Tuning a nanobody against an archaeal acylphosphatase

The target is an acylphosphatase from a Candidatus Woesearchaeota archaeon. The site combines a lysine-rich helix with the neighboring beta strands.

Target sequence: MPSKRYHFTVHGRVQGVFFRKHIKEKADKLGVKGYVKNGSDGNSVEVVAEGEEQQLKELLKFCKIGPTAAKVNRVDFNEAEFENAFGEFVIEY

Starting nanobody (VHH): QVQLVESGGGVVQAGGSLRLSCAASGSSFKVELWAWYRQAPGNVRRLVAAIDADNGATNYEDSVRGRFTISRDNAENTVSLQMNSLKPEDTAIYYCNVLYYDRDSGSYRESWGQGTQVTVSS

Co-folded model of the target and the binder:
């Protein structure tokens, strides 16, 4: 299965609710590499993810629902060129 | 690509029930996740309920848990939202959303319905 790269922006009440920690935990379980960081607008998190397409789909589904404390309004997502750019999934600040 | 057709909205008295439905149509796609969102006047659109098309796992906003039930029919590519014990604060435009795999483009995409008004009078 070819590896892919996706960019997600999760909009809503998504900062200060452990969302980045939950995303990292899910990505680690799925074997997805990349990063998550808080968006500068205070109302988004940004995810860059590389991995197999099925695992990226599962991460996207997770982001669209969000953990209990989050209120997800919208997820913008797009496929990008796979770069094999990451050795692990990290939280960026 | 995938078009969504919603139905079932309307005006109902508090304590009443409504059932919303949404059907997906288009070429060569596989539904991955269904969701219902709602937007009350002056507020942002928020997730109400979601259902995983493969395994049927559901998620609900706290304020509707126990009153609303989301269900899907994979053979018909439809999702429904049964809304019981309706309250005035449930008044909103309800939107169907689908995450799907587009076999023609080889990528995941989403579609939104046009929205259907639900009005709960006291």
């Amino acid at each position: 299965m070819p590896s892919k790269r996706y960019h997600f922006t999760v909009h809503g009440r998504v900062q200060g609710v452990f969302f980045r920690k939950h995303i990292k935990e899910k990505a680690d379980k799925l074997g997805v590499k990349g990063y998550v960081k808080n968006g500068s607008d205070g109302n988004s998190v940004e995810v860059v993810a590389e991995g197999e397409e099925q695992q990226l789909k599962e991460l996207l589904k997770f982001c669209k629902i969000g953990p209990t404390a989050a209120k997800v309004n919208r997820v913008d997502f797009n496929e990008a060129e796979f770069e094999n750019a990451f050795g692990e999934f990290v939280i960026e600040y | 690509q995938v078009q969504l057709v919603e139905s079932g909205g309307g005006v109902v008295q508090a304590g009443g029930s409504l059932r919303l439905s949404c059907a997906a149509s288009g070429s060569s796609f596989k539904v991955e996740l269904w969701a219902w969102y709602r937007q009350a006047p002056g507020n942002v659109r928020r997730l109400v309920a979601a259902i995983d098309a493969d395994n049927g796992a559901t998620n609900y906003e706290d304020s509707v848990r126990g009153r609303f039930t989301i269900s899907r029919d994979n053979a018909e590519n439809t999702v429904s939202l049964q809304m019981n014990s309706l309250k005035p604060e449930d008044t909103a435009i309800y939107y169907c959303n689908v995450l799907y795999y587009d076999r023609d483009s080889g990528s995941y995409r989403e579609s939104w319905g046009q929205g259907t008004q639900v009005t709960v009078s006291s």

Numbering runs sequentially along each chain, not by an antibody scheme. All structures and outcomes here are computed, and none has been checked by experiment.

At the start, the binder's Glu32 (CDR1), Asp52 and Asp54 (CDR2) form salt bridges with the target helix at Lys57 and Lys61, while CDR3 reaches across target Lys64, Phe77 and Tyr6. Each variant is built on the current lead and compared with it.

The first swap, Glu110 to Gln in CDR3, is predicted to boost binding. The glutamate forms a salt bridge with target Lys64 and rests against Phe77. Glutamine keeps the Phe77 contact and hydrogen bonds to both Lys64 and the backbone of target Val75, plausibly because its amide can donate as well as accept. Elsewhere, binder Tyr37 meets target Asn73, binder Leu47 pairs backbones with Val72, and binder Asn97 hydrogen bonds to Lys64. This becomes the current lead.

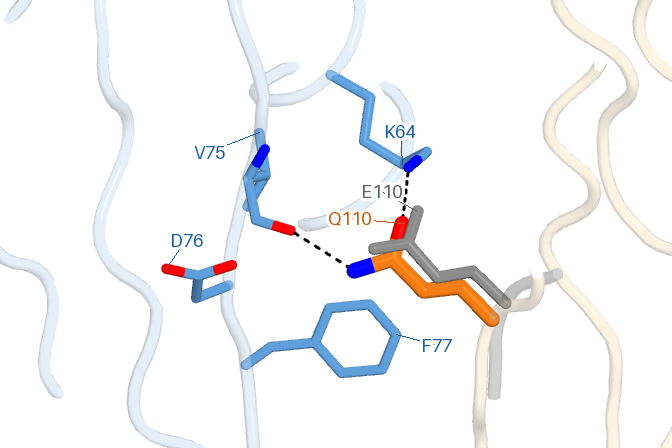
Glu110 to Gln near target Lys64, Val75 and Phe77, with the old side chain gray, the new one orange and target residues blue. Only one of the repeated predictions is pictured each time, with dashes for its possible hydrogen bonds; some don't hold up in repeat predictions, and the text doesn't count them.

With Gly106 to Glu and Tyr108 to Leu, both in CDR3, computed binding goes up. Position 106 keeps its backbone hydrogen bond to target Lys4. Leucine, like the tyrosine, bonds to Tyr6 through its backbone and lies against Tyr6, Glu53 and Lys57. Binder Leu47 gains contact with target Ile65, while binder Ser107 loses a hydrogen bond to Glu79. The contacts don't reveal which swap matters, and both are carried forward.

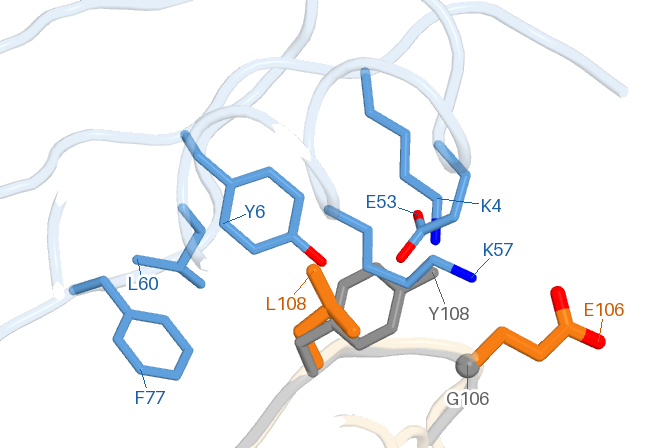
Gly106 to Glu and Tyr108 to Leu, with target Lys4, Tyr6, Glu53 and Lys57.

Ala50 to Arg in CDR2 is predicted to be strongly deleterious. Both residues touch target Ile65, but with arginine, binder Leu47 loses its backbone pairing with Val72 and binder Asp52 no longer nestles against Lys61. A long, positive side chain probably fits poorly beside a lysine-rich helix.

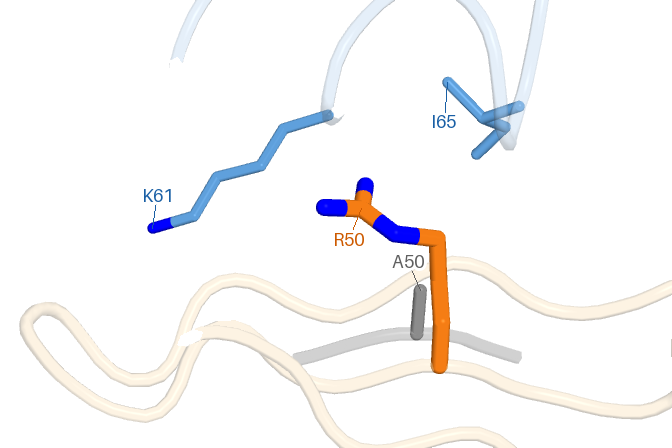
Ala50 to Arg beside target Lys61 and Ile65.

Pairing Leu33 to Ser in CDR1 with Asp52 to Asn in CDR2 gives a variant far inferior by the score, with no reliable binding pose. In the lead, Leu33 lies against target Lys61 and Lys64, and Asp52 forms a salt bridge with Lys61. The swaps remove a hydrophobic surface and a negative charge together, so either could be responsible.

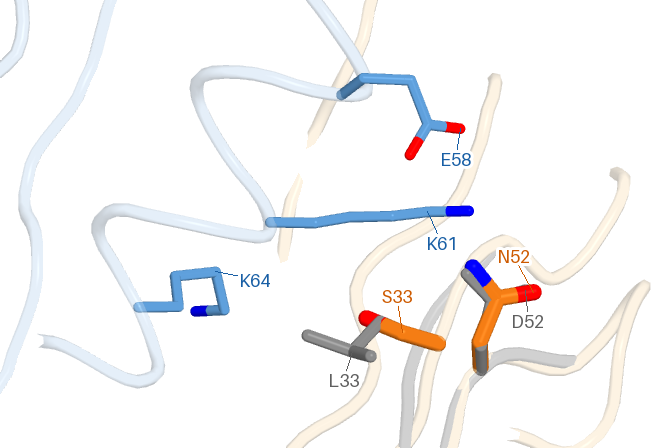
Leu33 to Ser and Asp52 to Asn, overlaid on the lead's pose near target Glu58, Lys61 and Lys64.

Glu106 to Tyr is predicted to be neutral. Either residue hydrogen bonds to target Lys4 through its backbone, which likely explains why such different side chains do about equally well. The lead keeps Glu106.

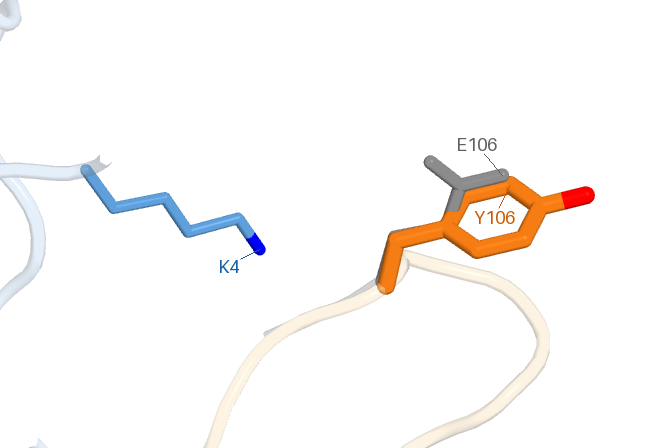
Glu106 to Tyr next to target Lys4.

When Leu33 goes to Arg and Asp52 to Leu, computed binding drops sharply, and the complex cannot be modelled with confidence. Arginine would bring positive charge toward target Lys61 and Lys64, while leucine cannot replace the salt bridge to Lys61. Both are plausible causes.

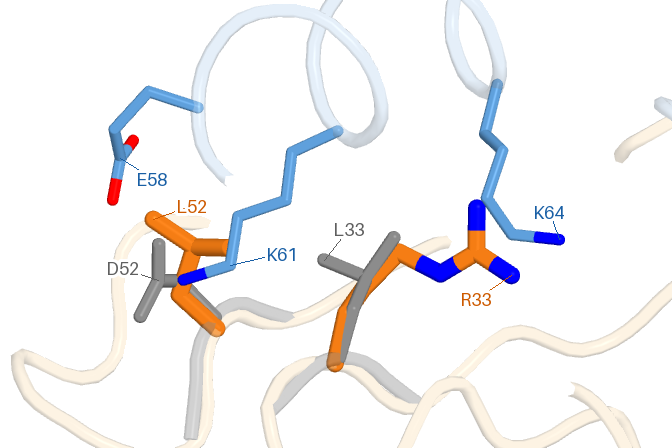
Leu33 to Arg and Asp52 to Leu, overlaid on the lead's pose near target Glu58, Lys61 and Lys64.

Asp52 to Tyr on its own is predicted to diminish binding greatly. The ring touches target Lys61 and Ile65, but the salt bridge at 52 disappears, as do binder Asp54's bridges to Lys57 and Lys61. Aspartate sits uncomfortably close to target Glu58, yet its pairing with the lysine seems worth that repulsion.

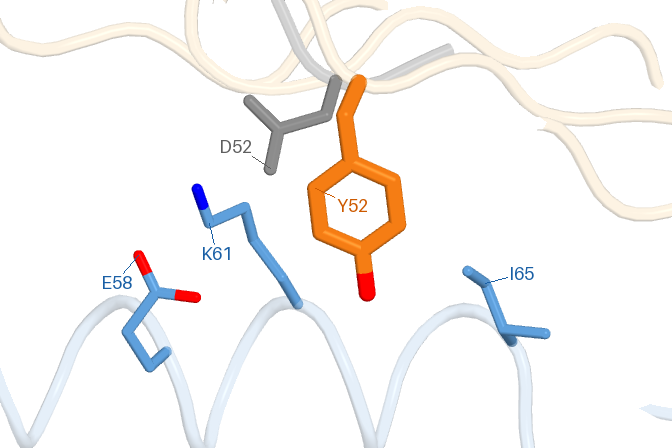
Asp52 to Tyr among target Glu58, Lys61 and Ile65.

Tyr101 to Gln in CDR3 is predicted to be very harmful. The tyrosine rests against target Glu53, which glutamine only grazes. Binder Ser107 regains its hydrogen bond to Glu79, but the backbone pairing of binder Leu47 with Val72 is lost. The broad ring may help keep the binder seated.

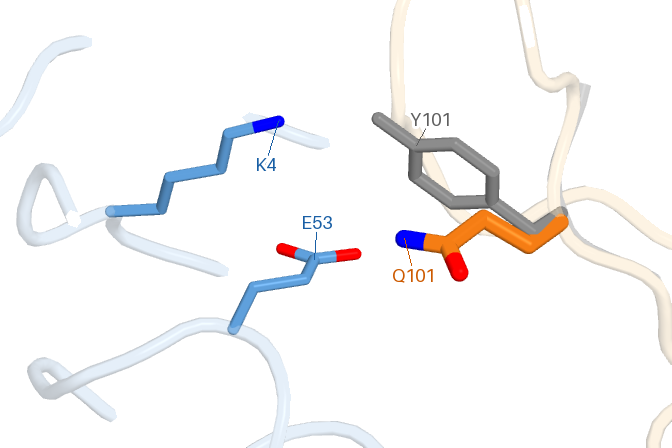
Tyr101 to Gln with target Lys4 and Glu53.

A variant with Ser107 to Arg and Arg109 to Phe, both in CDR3, is inferior by the score. Arg107 forms a salt bridge with target Glu79, which serine hardly reaches, and position 109 only brushes Phe77 before and after. Binder Leu33 picks up Ile65 and Leu108 picks up Phe77, but Leu108 loses its backbone hydrogen bond to Tyr6. That loss may outweigh the gains, though it can't be pinned on either swap.

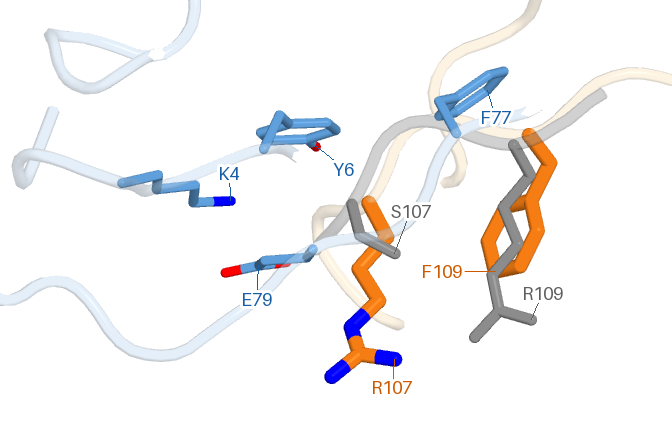
Ser107 to Arg and Arg109 to Phe near target Tyr6, Phe77 and Glu79.

Computed binding goes down steeply with Leu99 to Asn and Ser107 to Gly in CDR3, and no dependable pose emerges. In the lead, Leu99 covers a patch made of target Leu60, Lys64 and Phe77, while Ser107 makes little contact. A polar amide on that greasy patch is the likelier problem, although glycine could also loosen the loop.

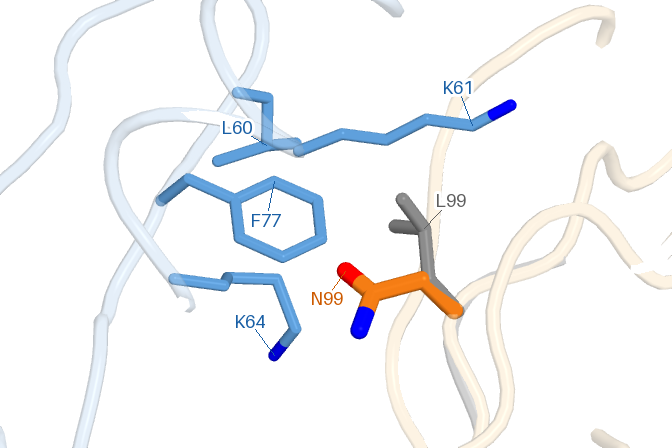
Leu99 to Asn, overlaid on the lead's pose near target Leu60, Lys64 and Phe77.

Tyr101 to Ile is predicted to be deleterious, though less so than glutamine. Isoleucine only skims target Glu53 and Lys57, and binder Ser107 again bonds to Glu79. Neither replacement reproduces the ring's contact with Glu53, suggesting that hydrophobicity alone is not enough here.

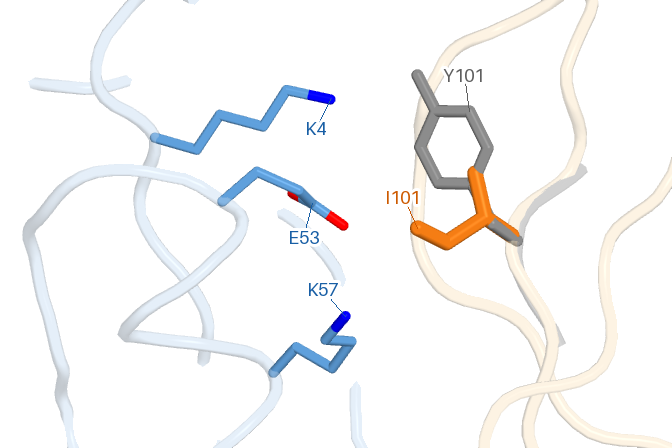
Tyr101 to Ile near target Glu53 and Lys57.

Swapping Asn97 to Phe at the base of CDR3 is predicted to weaken binding severely. A hydrogen bond to target Lys64 gives way to simple packing. Binder Leu47 loses both Ile65 and Val72, binder Asp52 stops packing against Lys61, and binder Asp54 ends up near the like charge of Glu58. The bulky ring appears to nudge the surrounding interface out of place.

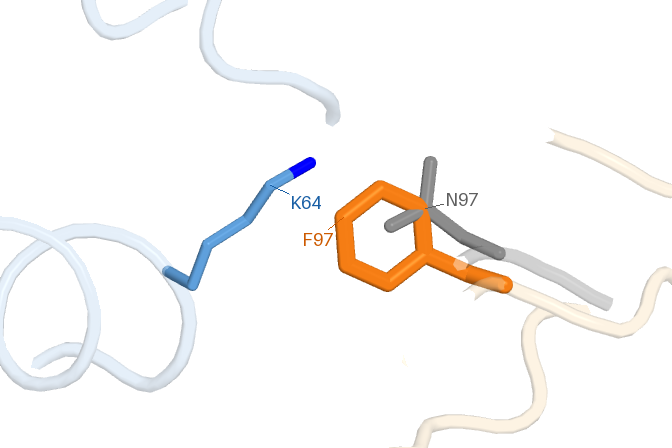
Asn97 to Phe beside target Lys64.

Leu33 to Trp with Asp52 to His is much inferior by the score, and the binder finds no convincing placement. Tryptophan may crowd target Lys61 and Lys64, and histidine lacks the negative charge that pairs with Lys61. Since Leu33 never changes alone in these variants, its own importance remains uncertain.

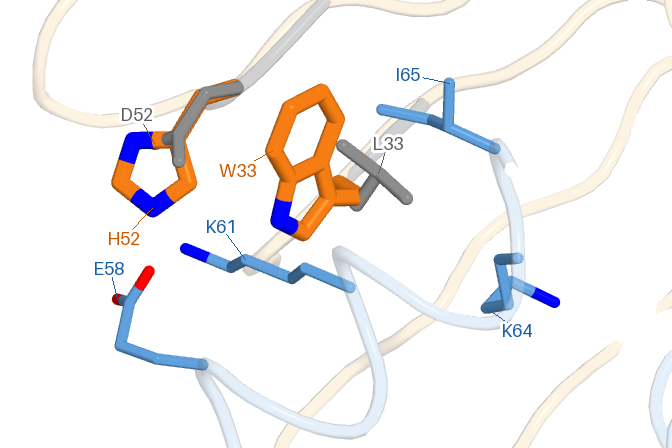
Leu33 to Trp and Asp52 to His, overlaid on the lead's pose near target Lys61, Lys64 and Ile65.

Leu108 to Tyr and Gln110 to Glu, which restore two starting residues, are together predicted to be highly harmful. Tyr108 keeps the backbone bond to target Tyr6 but no longer packs against it. Glu110 recovers the Lys64 salt bridge and loses the Val75 hydrogen bond, and binder Tyr37 leaves Asn73. This agrees with the earlier preference for Gln110, without isolating the effect of 108.

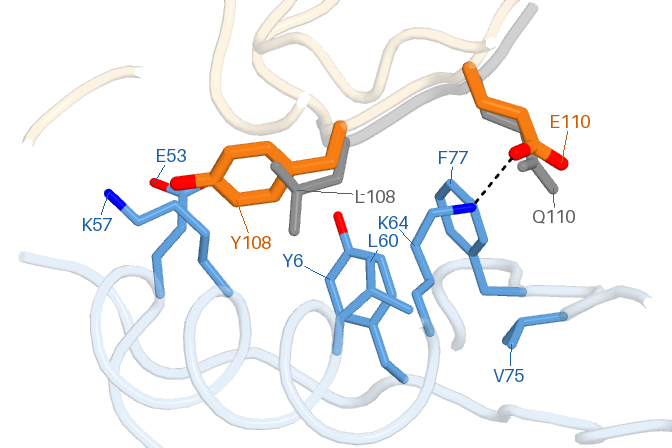
Leu108 to Tyr and Gln110 to Glu, with target Tyr6, Lys64, Val75 and Phe77.

For Leu99 to Arg, computed binding falls a long way. The binder adopts a different pose, in which the arginine touches target Gln15 and hydrogen bonds to the backbone of Gly42. The patch of Leu60, Lys64 and Phe77 apparently has no place for a positive charge.

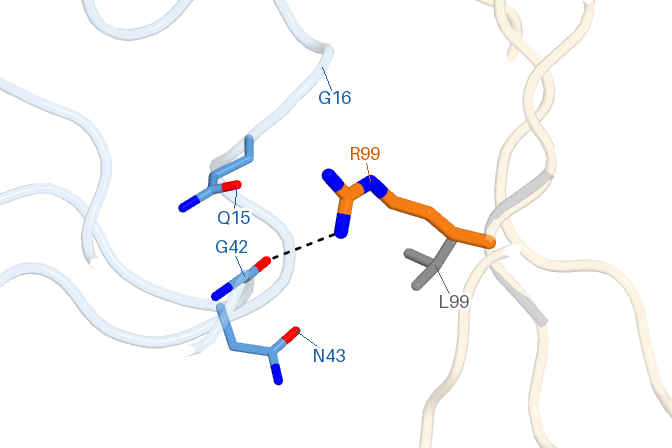
Leu99 to Arg, with the old binder overlaid on the new pose near target Gln15 and Gly42.

Asn59 to Phe in CDR2 is predicted to be beneficial. Both side chains lie against target Ile65, so the partner is unchanged, but an aromatic ring is probably a better match for isoleucine than a polar amide is. This variant becomes the current lead.

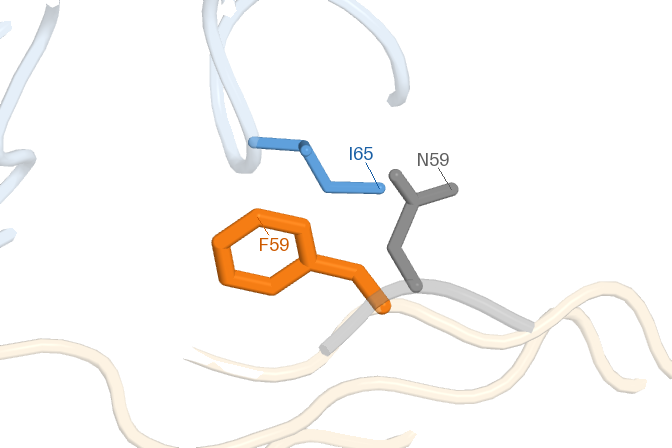
Asn59 to Phe against target Ile65.

That lead is the best design overall. It carries Phe59, Glu106, Leu108 and Gln110, is far superior to the start by the score, and has a confidently predicted interface.

Final sequence: QVQLVESGGGVVQAGGSLRLSCAASGSSFKVELWAWYRQAPGNVRRLVAAIDADNGATFYEDSVRGRFTISRDNAENTVSLQMNSLKPEDTAIYYCNVLYYDRDSESLRQSWGQGTQVTVSS

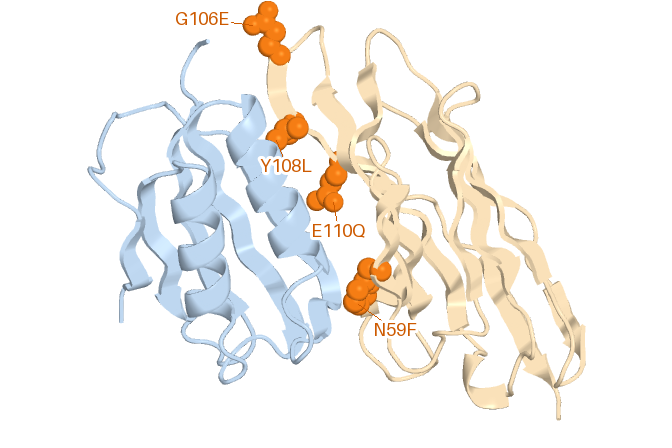
The whole final complex, with the target pale blue, the binder pale orange and side chains that differ from the start as orange spheres.

For this target, the predictions favor acidic side chains facing Lys57 and Lys61, with the clearest evidence for binder Asp52, joined by the untested Glu32 and Asp54. They favor hydrophobic cover from binder Leu99 over target Leu60 and Phe77, and from Phe59 over Ile65. Around target Lys64, the neutral amides of binder Asn97 and Gln110 do best, with Gln110 also reaching the Val75 backbone. Binder Tyr101 is preferred against Glu53, while Leu33 and Leu108 are sensible to keep, and 106 accepts either Glu or Tyr. Avoid arginine at 50 or 99, a bulky ring at 97, loss of the charge at 52, and swaps that disturb the backbone bonds from binder Leu47 to target Val72 and from binder Leu108 to target Tyr6.